The starting design is a 92-residue minibinder, modelled against a pentapeptide repeat-containing protein from Actinomycetota.

Target: MSPFAVLAEADFEGAILKGVDLHGVVLNKANLKNSMLADSDLSGATLTGADLSGADLSDADLSDADLFNANLEGANLKGANLRGAYLRGVNLRGALMTDSDMTSANLTGADIYGAILTNAVMPDGKIHG

Starting design: KVTKKVRVTAPPEEDDGSVRVTLETVTVGGDTWLLIVQRLRDEDTGEPIFRYNLLPVSKDKEKRRRLRRRRRIRITGEENDDGTVDVDIEID

Folding the sequences together gives this model.
């Protein structure tokens, strides 16, 4: 059996990672600034303290990911699956979250100032206008 | 059982604490994969260590999971004097 990849603190700034299977990987404190993660599978990944600012996460699967204190400022999360994600303390300032699904996510202490939440499913399951 | 030999640029040496990587899209057994080569330091000796990961690439999430579920992946590599790494990939 293959263990999950350990990529903590790795420098992926601007990296092309579209459609990559990152399920369960460890990316704590990784630099993912401006990376291209569209359609990727980050389900169950550990991203504590990672810098995802400006990343393209459109249609990415972040279900059950641990994003504690991650930076998602200005990230594109359009259509992203965030079901059950741990978003405590996350910086989502200015993020594009149109059509995202945050059902059962934990947003305690998250900063959503300026985020675009059109049609997002909020943690309680209600759709944001 | 499929194999692939790839020569990639070694991740650069940096003394700033960052973990440098080389990313290479490769075809192995007719499937698309992302090869990740990390340059790390051995905490005890300070010597460079290379670590290798091979992750499926597809827009189809179920296909990606199938590629991982039934496969054993072995990756080894050897750094050359010219700043490249010869990587041997084996998927059972």
């Amino acid at each position: 059996m293959s263990p999950f990849a350990v990529l903590a603190e790795a420098d992926f700034e601007g990296a092309i990672l579209k459609g990559v299977d990152l399920h369960g990987v460890v990316l704590n404190k990784a630099n993912l600034k401006n990376s291209m993660l569209a359609d990727s599978d980050l389900s169950g990944a550990t991203l504590t303290g990672a810098d995802l600012s400006g990343a393209d996460l459109s249609d990415a699967d972040l279900s059950d990911a641990d994003l504690f204190n991650a930076n998602l400022e200005g990230a594109n999360l359009k259509g992203a699956n965030l079901r059950g994600a741990y978003l405590r303390g996350v910086n989502l300032r200015g993020a594009l979250m149109t059509d995202s699904d945050m059902t059962s996510a934990n947003l305690t202490g998250a900063d959503i100032y300026g985020a675009i939440l059109t049609n997002a499913v909020m943690p309680d399951g209600k759709i944001h206008g | 059982k499929v194999t692939k030999k790839v020569r990639v640029t070694a991740p650069p040496e940096e003394d700033d604490g960052s973990v440098r990587v080389t990313l290479e899209t490769v075809t192995v057994g007719g499937d698309t994969w992302l090869l990740i080569v990390q340059r790390l330091r051995d905490e005890d000796t300070g010597e460079p260590i290379f670590r290798y990961n091979l992750l499926p690439v597809s827009k189809d999430k179920e296909k990606r999971r199938r590629l991982r579920r039934r496969r054993r992946i072995r990756i080894t590599g050897e750094e050359n004097d010219d700043g490249t790494v010869d990587v041997d990939i084996e998927i059972d």

The binder lays its sheet against loops near the target's N-terminus. Strands 2 to 4 cover target A5, L7, F12 and V20, backbone hydrogen bonds reach target D11, G19 and D21, and helix 1 offers positive charges to target D21, D41 and D61. Every structure and outcome here is computed, with no assay behind it. Each variant is compared with the best design so far, the reference.

Binder L23 rests on target F12, I36 on target L7 and F12, and L55 on target V20. Is predicted binding better after L23F, I36A and L55M? No, it's worse. The variant cannot be placed reliably on the target. Alanine may leave a hollow over L7 and F12, though any of the swaps could contribute.

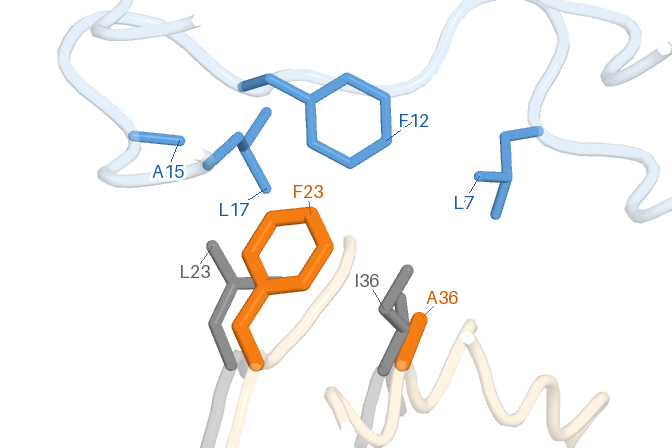
L23F and I36A near target L7, F12, A15 and L17, with old side chains gray, new ones orange and target residues blue. These views use one predicted model apiece and draw its polar contacts as dashes; some don't hold up in repeat predictions, and the text doesn't count them.

Binder Q38 lies against target L7, P56 hydrogen-bonds to the backbone of target D21, and R68 forms a salt bridge with D21. Would Q38F, P56K and R68H make a stronger or a weaker candidate? Far weaker, by prediction, with no dependable pose. Histidine is short and mostly neutral, so a lost salt bridge is one plausible cause.

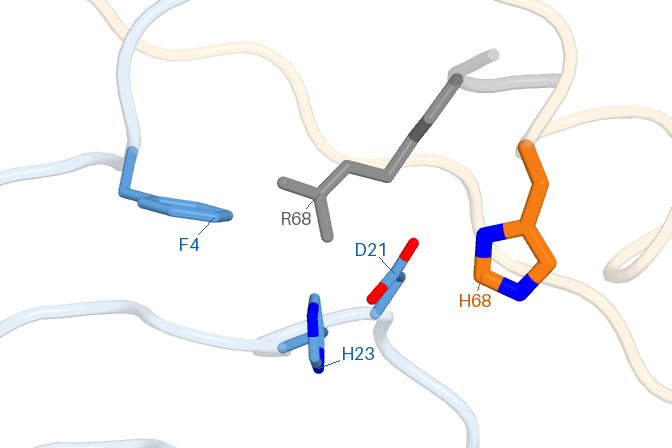
R68H overlaid on the reference pose, beside target F4, D21 and H23.

Binder R20 pairs with target D11, L55 touches target V20, and D88 has no steady partner. After R20Q, L55F and D88T, is the binder expected to hold more or less tightly? More tightly, it seems. Q20 only grazes D11, but F55 reaches target A5, L7, V20, L22 and V25. A broad ring filling this hydrophobic patch probably outweighs the lost salt bridge, although no swap is tested alone. All three enter the reference.

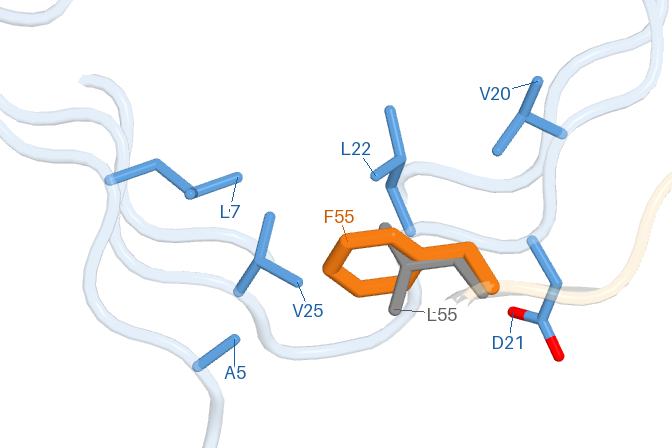
L55F among target A5, L7, V20, D21, L22 and V25.

Binder I36 covers target L7 and F12, while R51 now hydrogen-bonds to the backbone of target V6. How does predicted binding fare with I36H and R51K? It is badly impaired, and the placement becomes uncertain. A polar ring may sit poorly between greasy side chains, and lysine may fall short of V6.

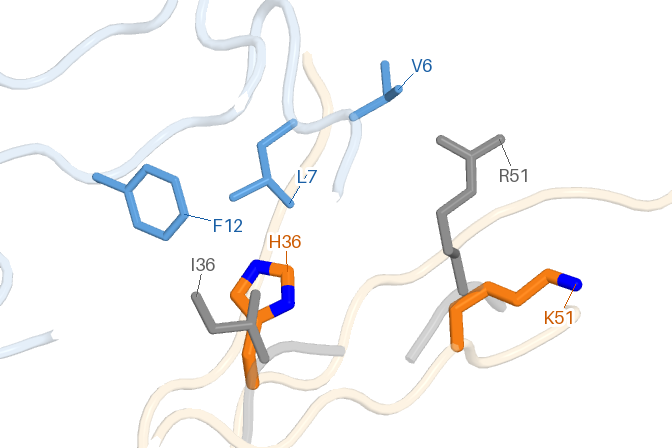
I36H and R51K with target V6, L7 and F12.

In the reference, binder L23 meets target F12 and L17, I36 meets target L7 and F12, and F55 fills the patch around target V20. Do L23I, I36V and F55N improve predicted binding? No, it's much worse, with no trustworthy pose. The first two swaps stay hydrophobic, so suspicion falls on the small, polar asparagine replacing the ring.

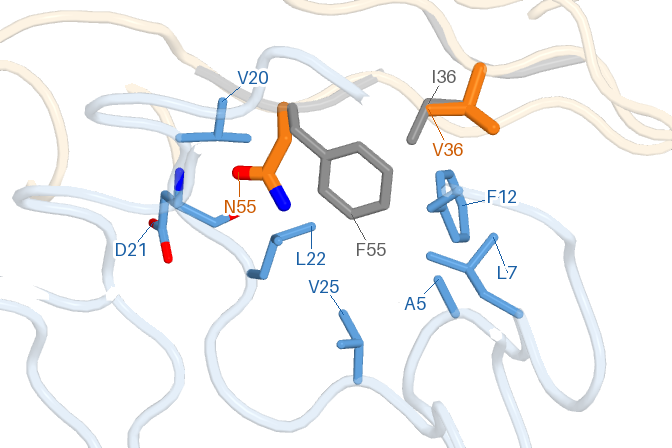
F55N and I36V overlaid on the reference pose, with target L7, F12, V20, L22 and V25.

Binder V19 lies against target E9 and A10 and bonds to the backbone of target D11. Q38 touches target L7 and bonds to the backbone of target V6, while T76 has no lasting contact. Is the V19A, Q38P and T76E variant a stronger candidate or a weaker one? Much weaker, the prediction says, and no clear complex emerges. Proline could distort strand 3, and alanine offers less surface than valine.

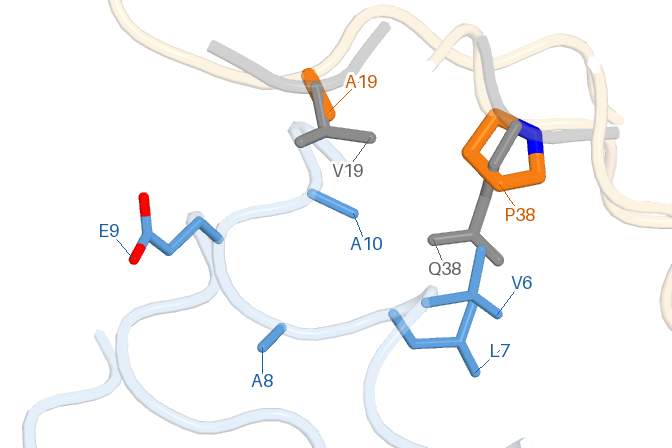
V19A and Q38P beside target V6, L7, E9 and A10.

Binder V19 sits by target E9 and A10, L23 by target F12 and L17, and R64 touches target D21 and bonds to the backbone of target G19. Do V19A, L23F and R64I tighten or loosen the modelled grip? They loosen it greatly, leaving the pose unresolved. Isoleucine cannot supply arginine's side-chain hydrogen bond, but V19A and L23F have each appeared in a losing variant already, so blame is hard to assign.

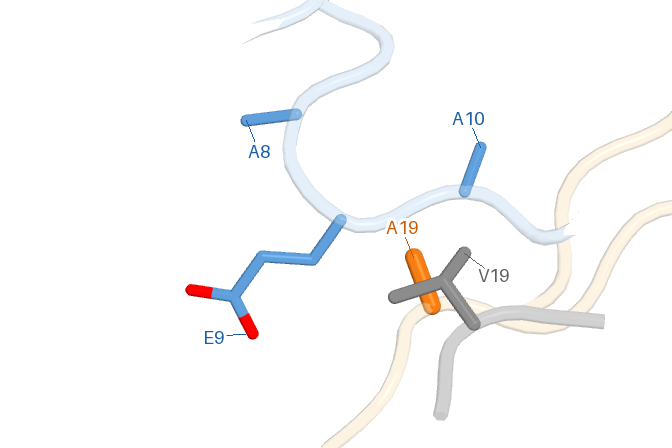
V19A next to target A8, E9 and A10.

Binder L34 and F55 both touch target V20, and R51 reaches the backbone of target V6. What is the computed effect of L34I, R51E and F55E? Severely impaired binding, without a credible pose. Burying glutamate in the hydrophobic patch is probably costly, and two new acids may be repelled by this acidic target.

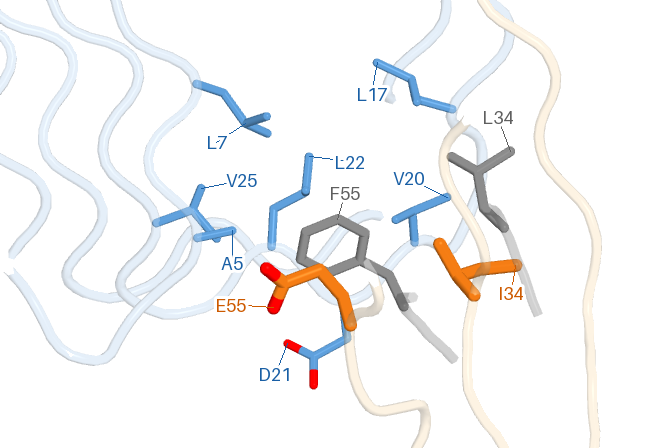
F55E and L34I near target L7, L17, V20, L22 and V25.

Binder loop residues G17 and S18 only brush target E9. Is binding predicted to be better after G17Y and S18N? No, it's worse. Y17 still just skims E9, while N18 bonds to the E9 backbone and touches target D11. These added contacts do not explain the decline; perhaps the loop needs glycine's flexibility.

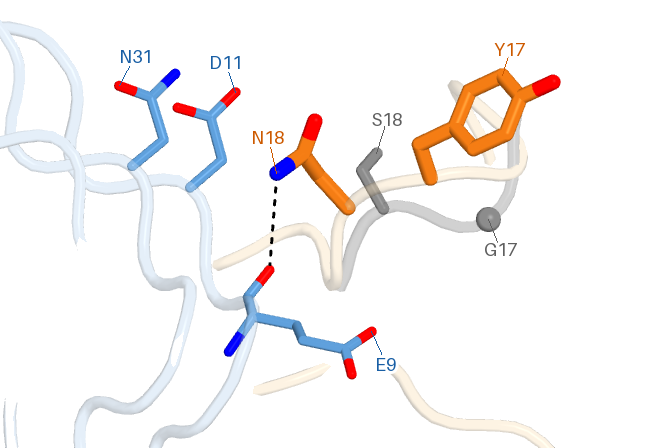
S18N and G17Y with target E9, D11 and N31.

Binder V19 contacts target E9 and A10, Q38 contacts target V6 and L7, and F55 spans the patch from target A5 to V25. Would V19M, Q38W and F55H give a stronger or a weaker candidate? A far weaker one in the model, with no settled position. Histidine keeps a ring but makes it polar, and bulky tryptophan may crowd L7.

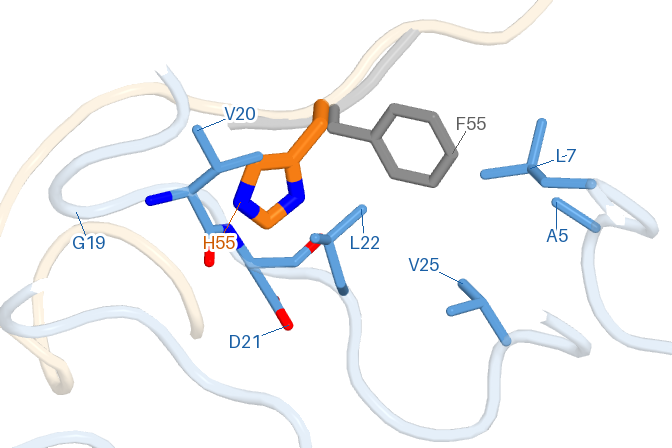
F55H overlaid on the reference pose, among target A5, L7, V20, L22 and V25.

Binder Q20 grazes target D11, while R64 and R68 flank target D21 and bond to the backbones of target G19 and H23, respectively. After Q20S, R64Q and R68K, should we expect more or less avid binding? Much less, it seems, and the docking is unreliable. Arginine's forked tip can make several hydrogen bonds at once, which glutamine and lysine may fail to reproduce here.

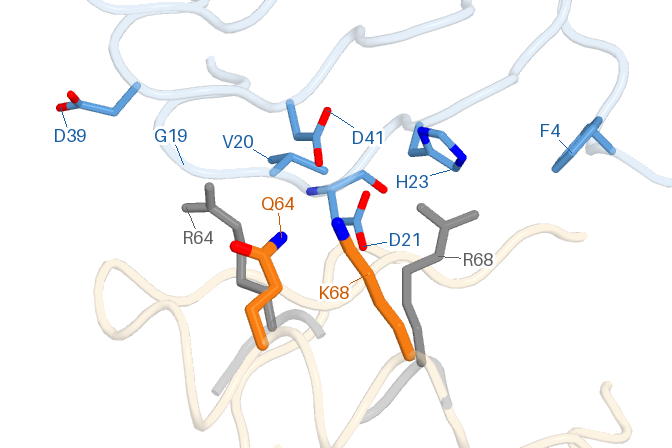
R68K and R64Q overlaid on the reference pose, near target G19, D21, H23, D39 and D41.

Binder F55 sits among target L7, V20 and L22, V57 lightly touches target K18 to V20, and R64 meets target G19 and D21. What becomes of predicted binding with F55Y, V57I and R64Y? It falls sharply, and no pose is convincing. Even one added hydroxyl may be unwelcome in the patch, though losing R64 could matter as much.

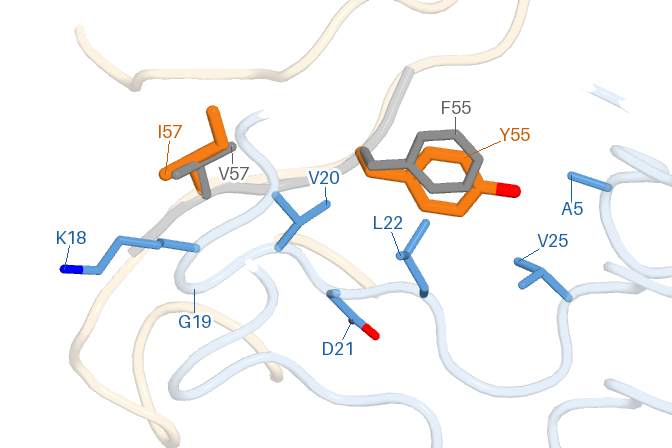
F55Y and V57I overlaid on the reference pose, with target K18, G19, V20, L22 and V25.

Binder V21 rests on target F12, V57 skims target K18 to V20, and S58 bonds to the backbone of target G19. Does predicted binding improve with V21R, V57N and S58T? No, it's far worse, and the arrangement is left in doubt. A long, charged arginine in the snug spot beside F12 is a likely culprit.

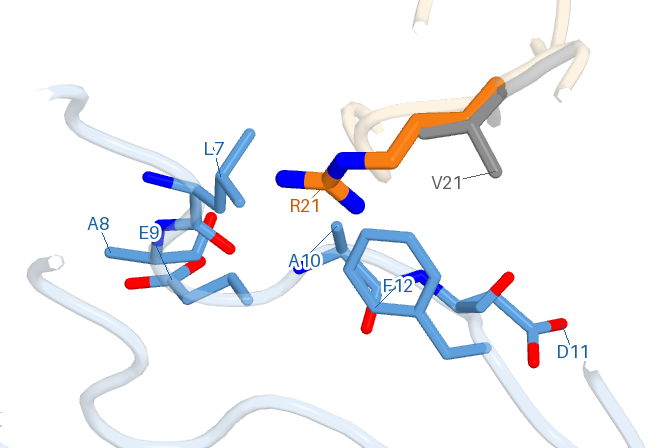
V21R overlaid on the reference pose, beside target L7, A10, D11 and F12.

Binder S18 brushes target E9, L23 covers target F12 and L17, and V57 just reaches target K18 to V20. Would S18F, L23Y and V57N make a stronger or a weaker candidate? Stronger, the model suggests. F18 spreads over target E9, D11 and N31, Y23 meets F12 and target A15, and N57 bonds to the K18 backbone while touching V20.

Turning two glancing contacts into substantial ones probably helps, even though binder V19 loses target A10 and binder D16 comes near the like-charged D11. The credit cannot be divided, and all three swaps join the reference.

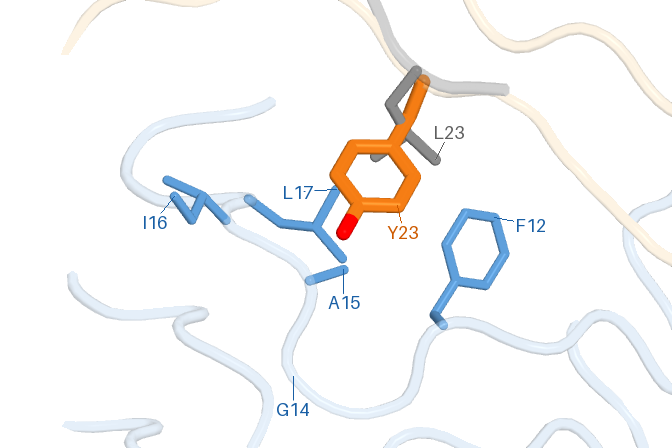
L23Y with target F12, G14, A15, I16 and L17.

Binder P56 touches target D21 and bonds to its backbone, and S58 bonds to the backbone of target G19. After P56Y and S58H, is the predicted hold tighter or looser? Looser. Both backbone bonds survive, but Y56 no longer nestles against D21, and binder R64 loses its bond to the backbone of target D39. Compact residues seem to fit this stretch better.

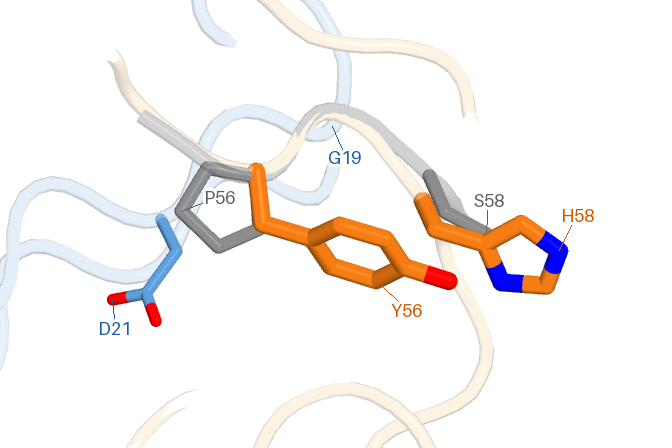
P56Y and S58H beside target G19 and D21.

Binder K59 now forms a salt bridge with target D39, and R68 pairs with target D21 and D41 while hydrogen-bonding to target H23. How do K59W and R68K affect computed binding? They impair it. W59 finds no steady partner and K68 merely leans on H23. Binder R64 gains contact with target G19, but that apparently cannot replace the lost salt bridges.

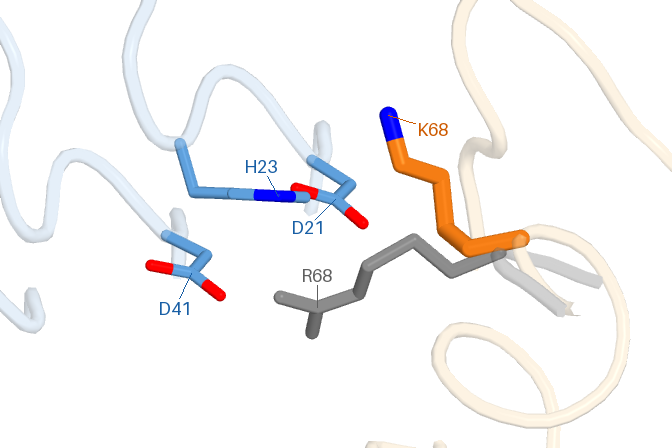
R68K with target D21, H23 and D41.

Binder R7 has no regular contact with the target, and I36 touches target L7 and F12. Is predicted binding better after R7K and I36V? Better, yes. K7 stays off the interface, and V36 keeps F12 but gives up L7, so the contacts do not explain the gain. Valine might ease crowding beside the aromatic residues. Both swaps are carried forward.

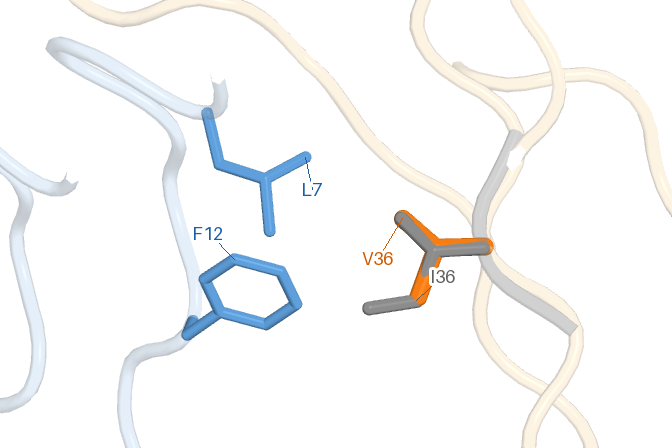
I36V near target L7 and F12.

Binder V2 has no steady partner, V19 lies against target E9 and bonds to the backbones of target E9 and D11, and Y23 covers target F12 and A15. Would V2P, V19A and Y23V yield a stronger or a weaker candidate? Far weaker, by prediction. A19 keeps its backbone bonds but loses the packing, V23 touches only F12, and binder V21 loses target A10. Smaller side chains seem to leave this edge underfilled, though proline could also disturb strand 1.

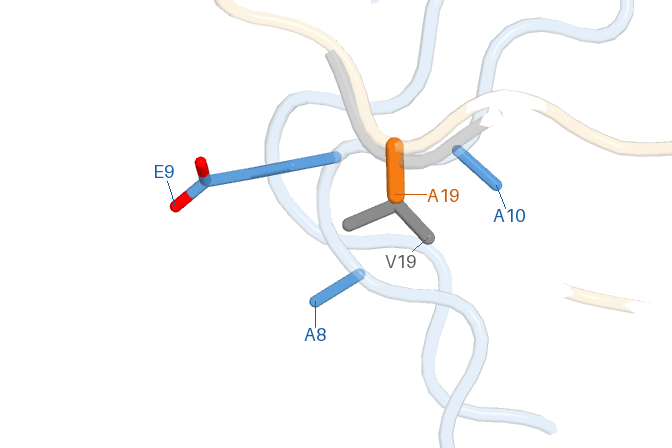
V19A beside target A8, E9 and A10.

Binder L34 touches target V20, F55 fills the surrounding patch, and R64 bonds to the backbones of target G19 and D39. After L34I, F55K and R64K, is modelled binding more or less avid? Much less, with no reliable placement. Lysine at 55 would bury a charge among hydrophobic residues, and at 64 it may not bridge both backbone partners.

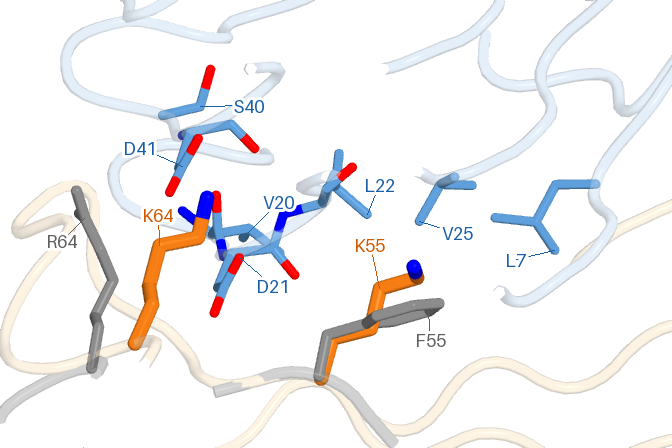
F55K and R64K overlaid on the reference pose, with target L7, V20, D21, L22 and D41.

The best design therefore carries R7K, S18F, R20Q, L23Y, I36V, L55F, V57N and D88T. Its interface is modelled with confidence, and it is predicted to bind far better than the start.

Final design: KVTKKVKVTAPPEEDDGFVQVTYETVTVGGDTWLLVVQRLRDEDTGEPIFRYNLFPNSKDKEKRRRLRRRRRIRITGEENDDGTVDVTIEID

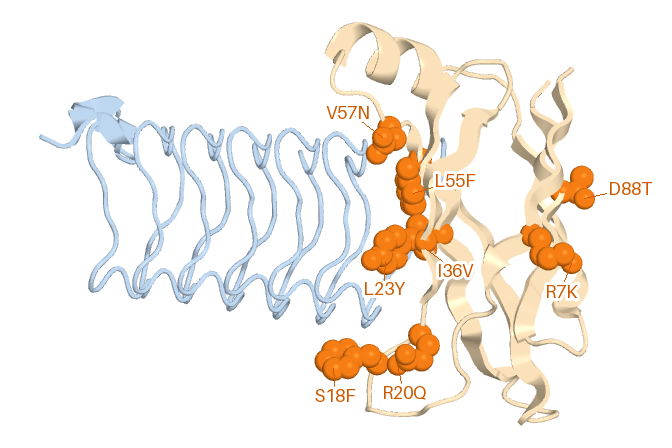
The whole final complex, target pale blue and binder pale orange, with side chains that differ from the start as orange spheres.

So what does this target want? The predictions favor a hydrophobic centre, with phenylalanine at binder position 55 over target A5, L7, V20, L22 and V25, and binder L34 alongside. Around target F12 they favor valines at 21 and 36 and tyrosine at 23. Binder F18 and V19 cover the loop at target E9 and D11, while Q38 bonds to the backbone of target V6. Binder P56, N57 and S58 follow the target from V20's neighbour G19 to D21, and arginines at 64 and 68 engage target D21, D39 and D41.

The predictions disfavor polar or charged residues at 21, 36 and 55, proline in the strands, bulk at 56 and 58, shrinking V19, and replacing either helix arginine, even with lysine. Since every variant combines swaps, each of these preferences remains an inference.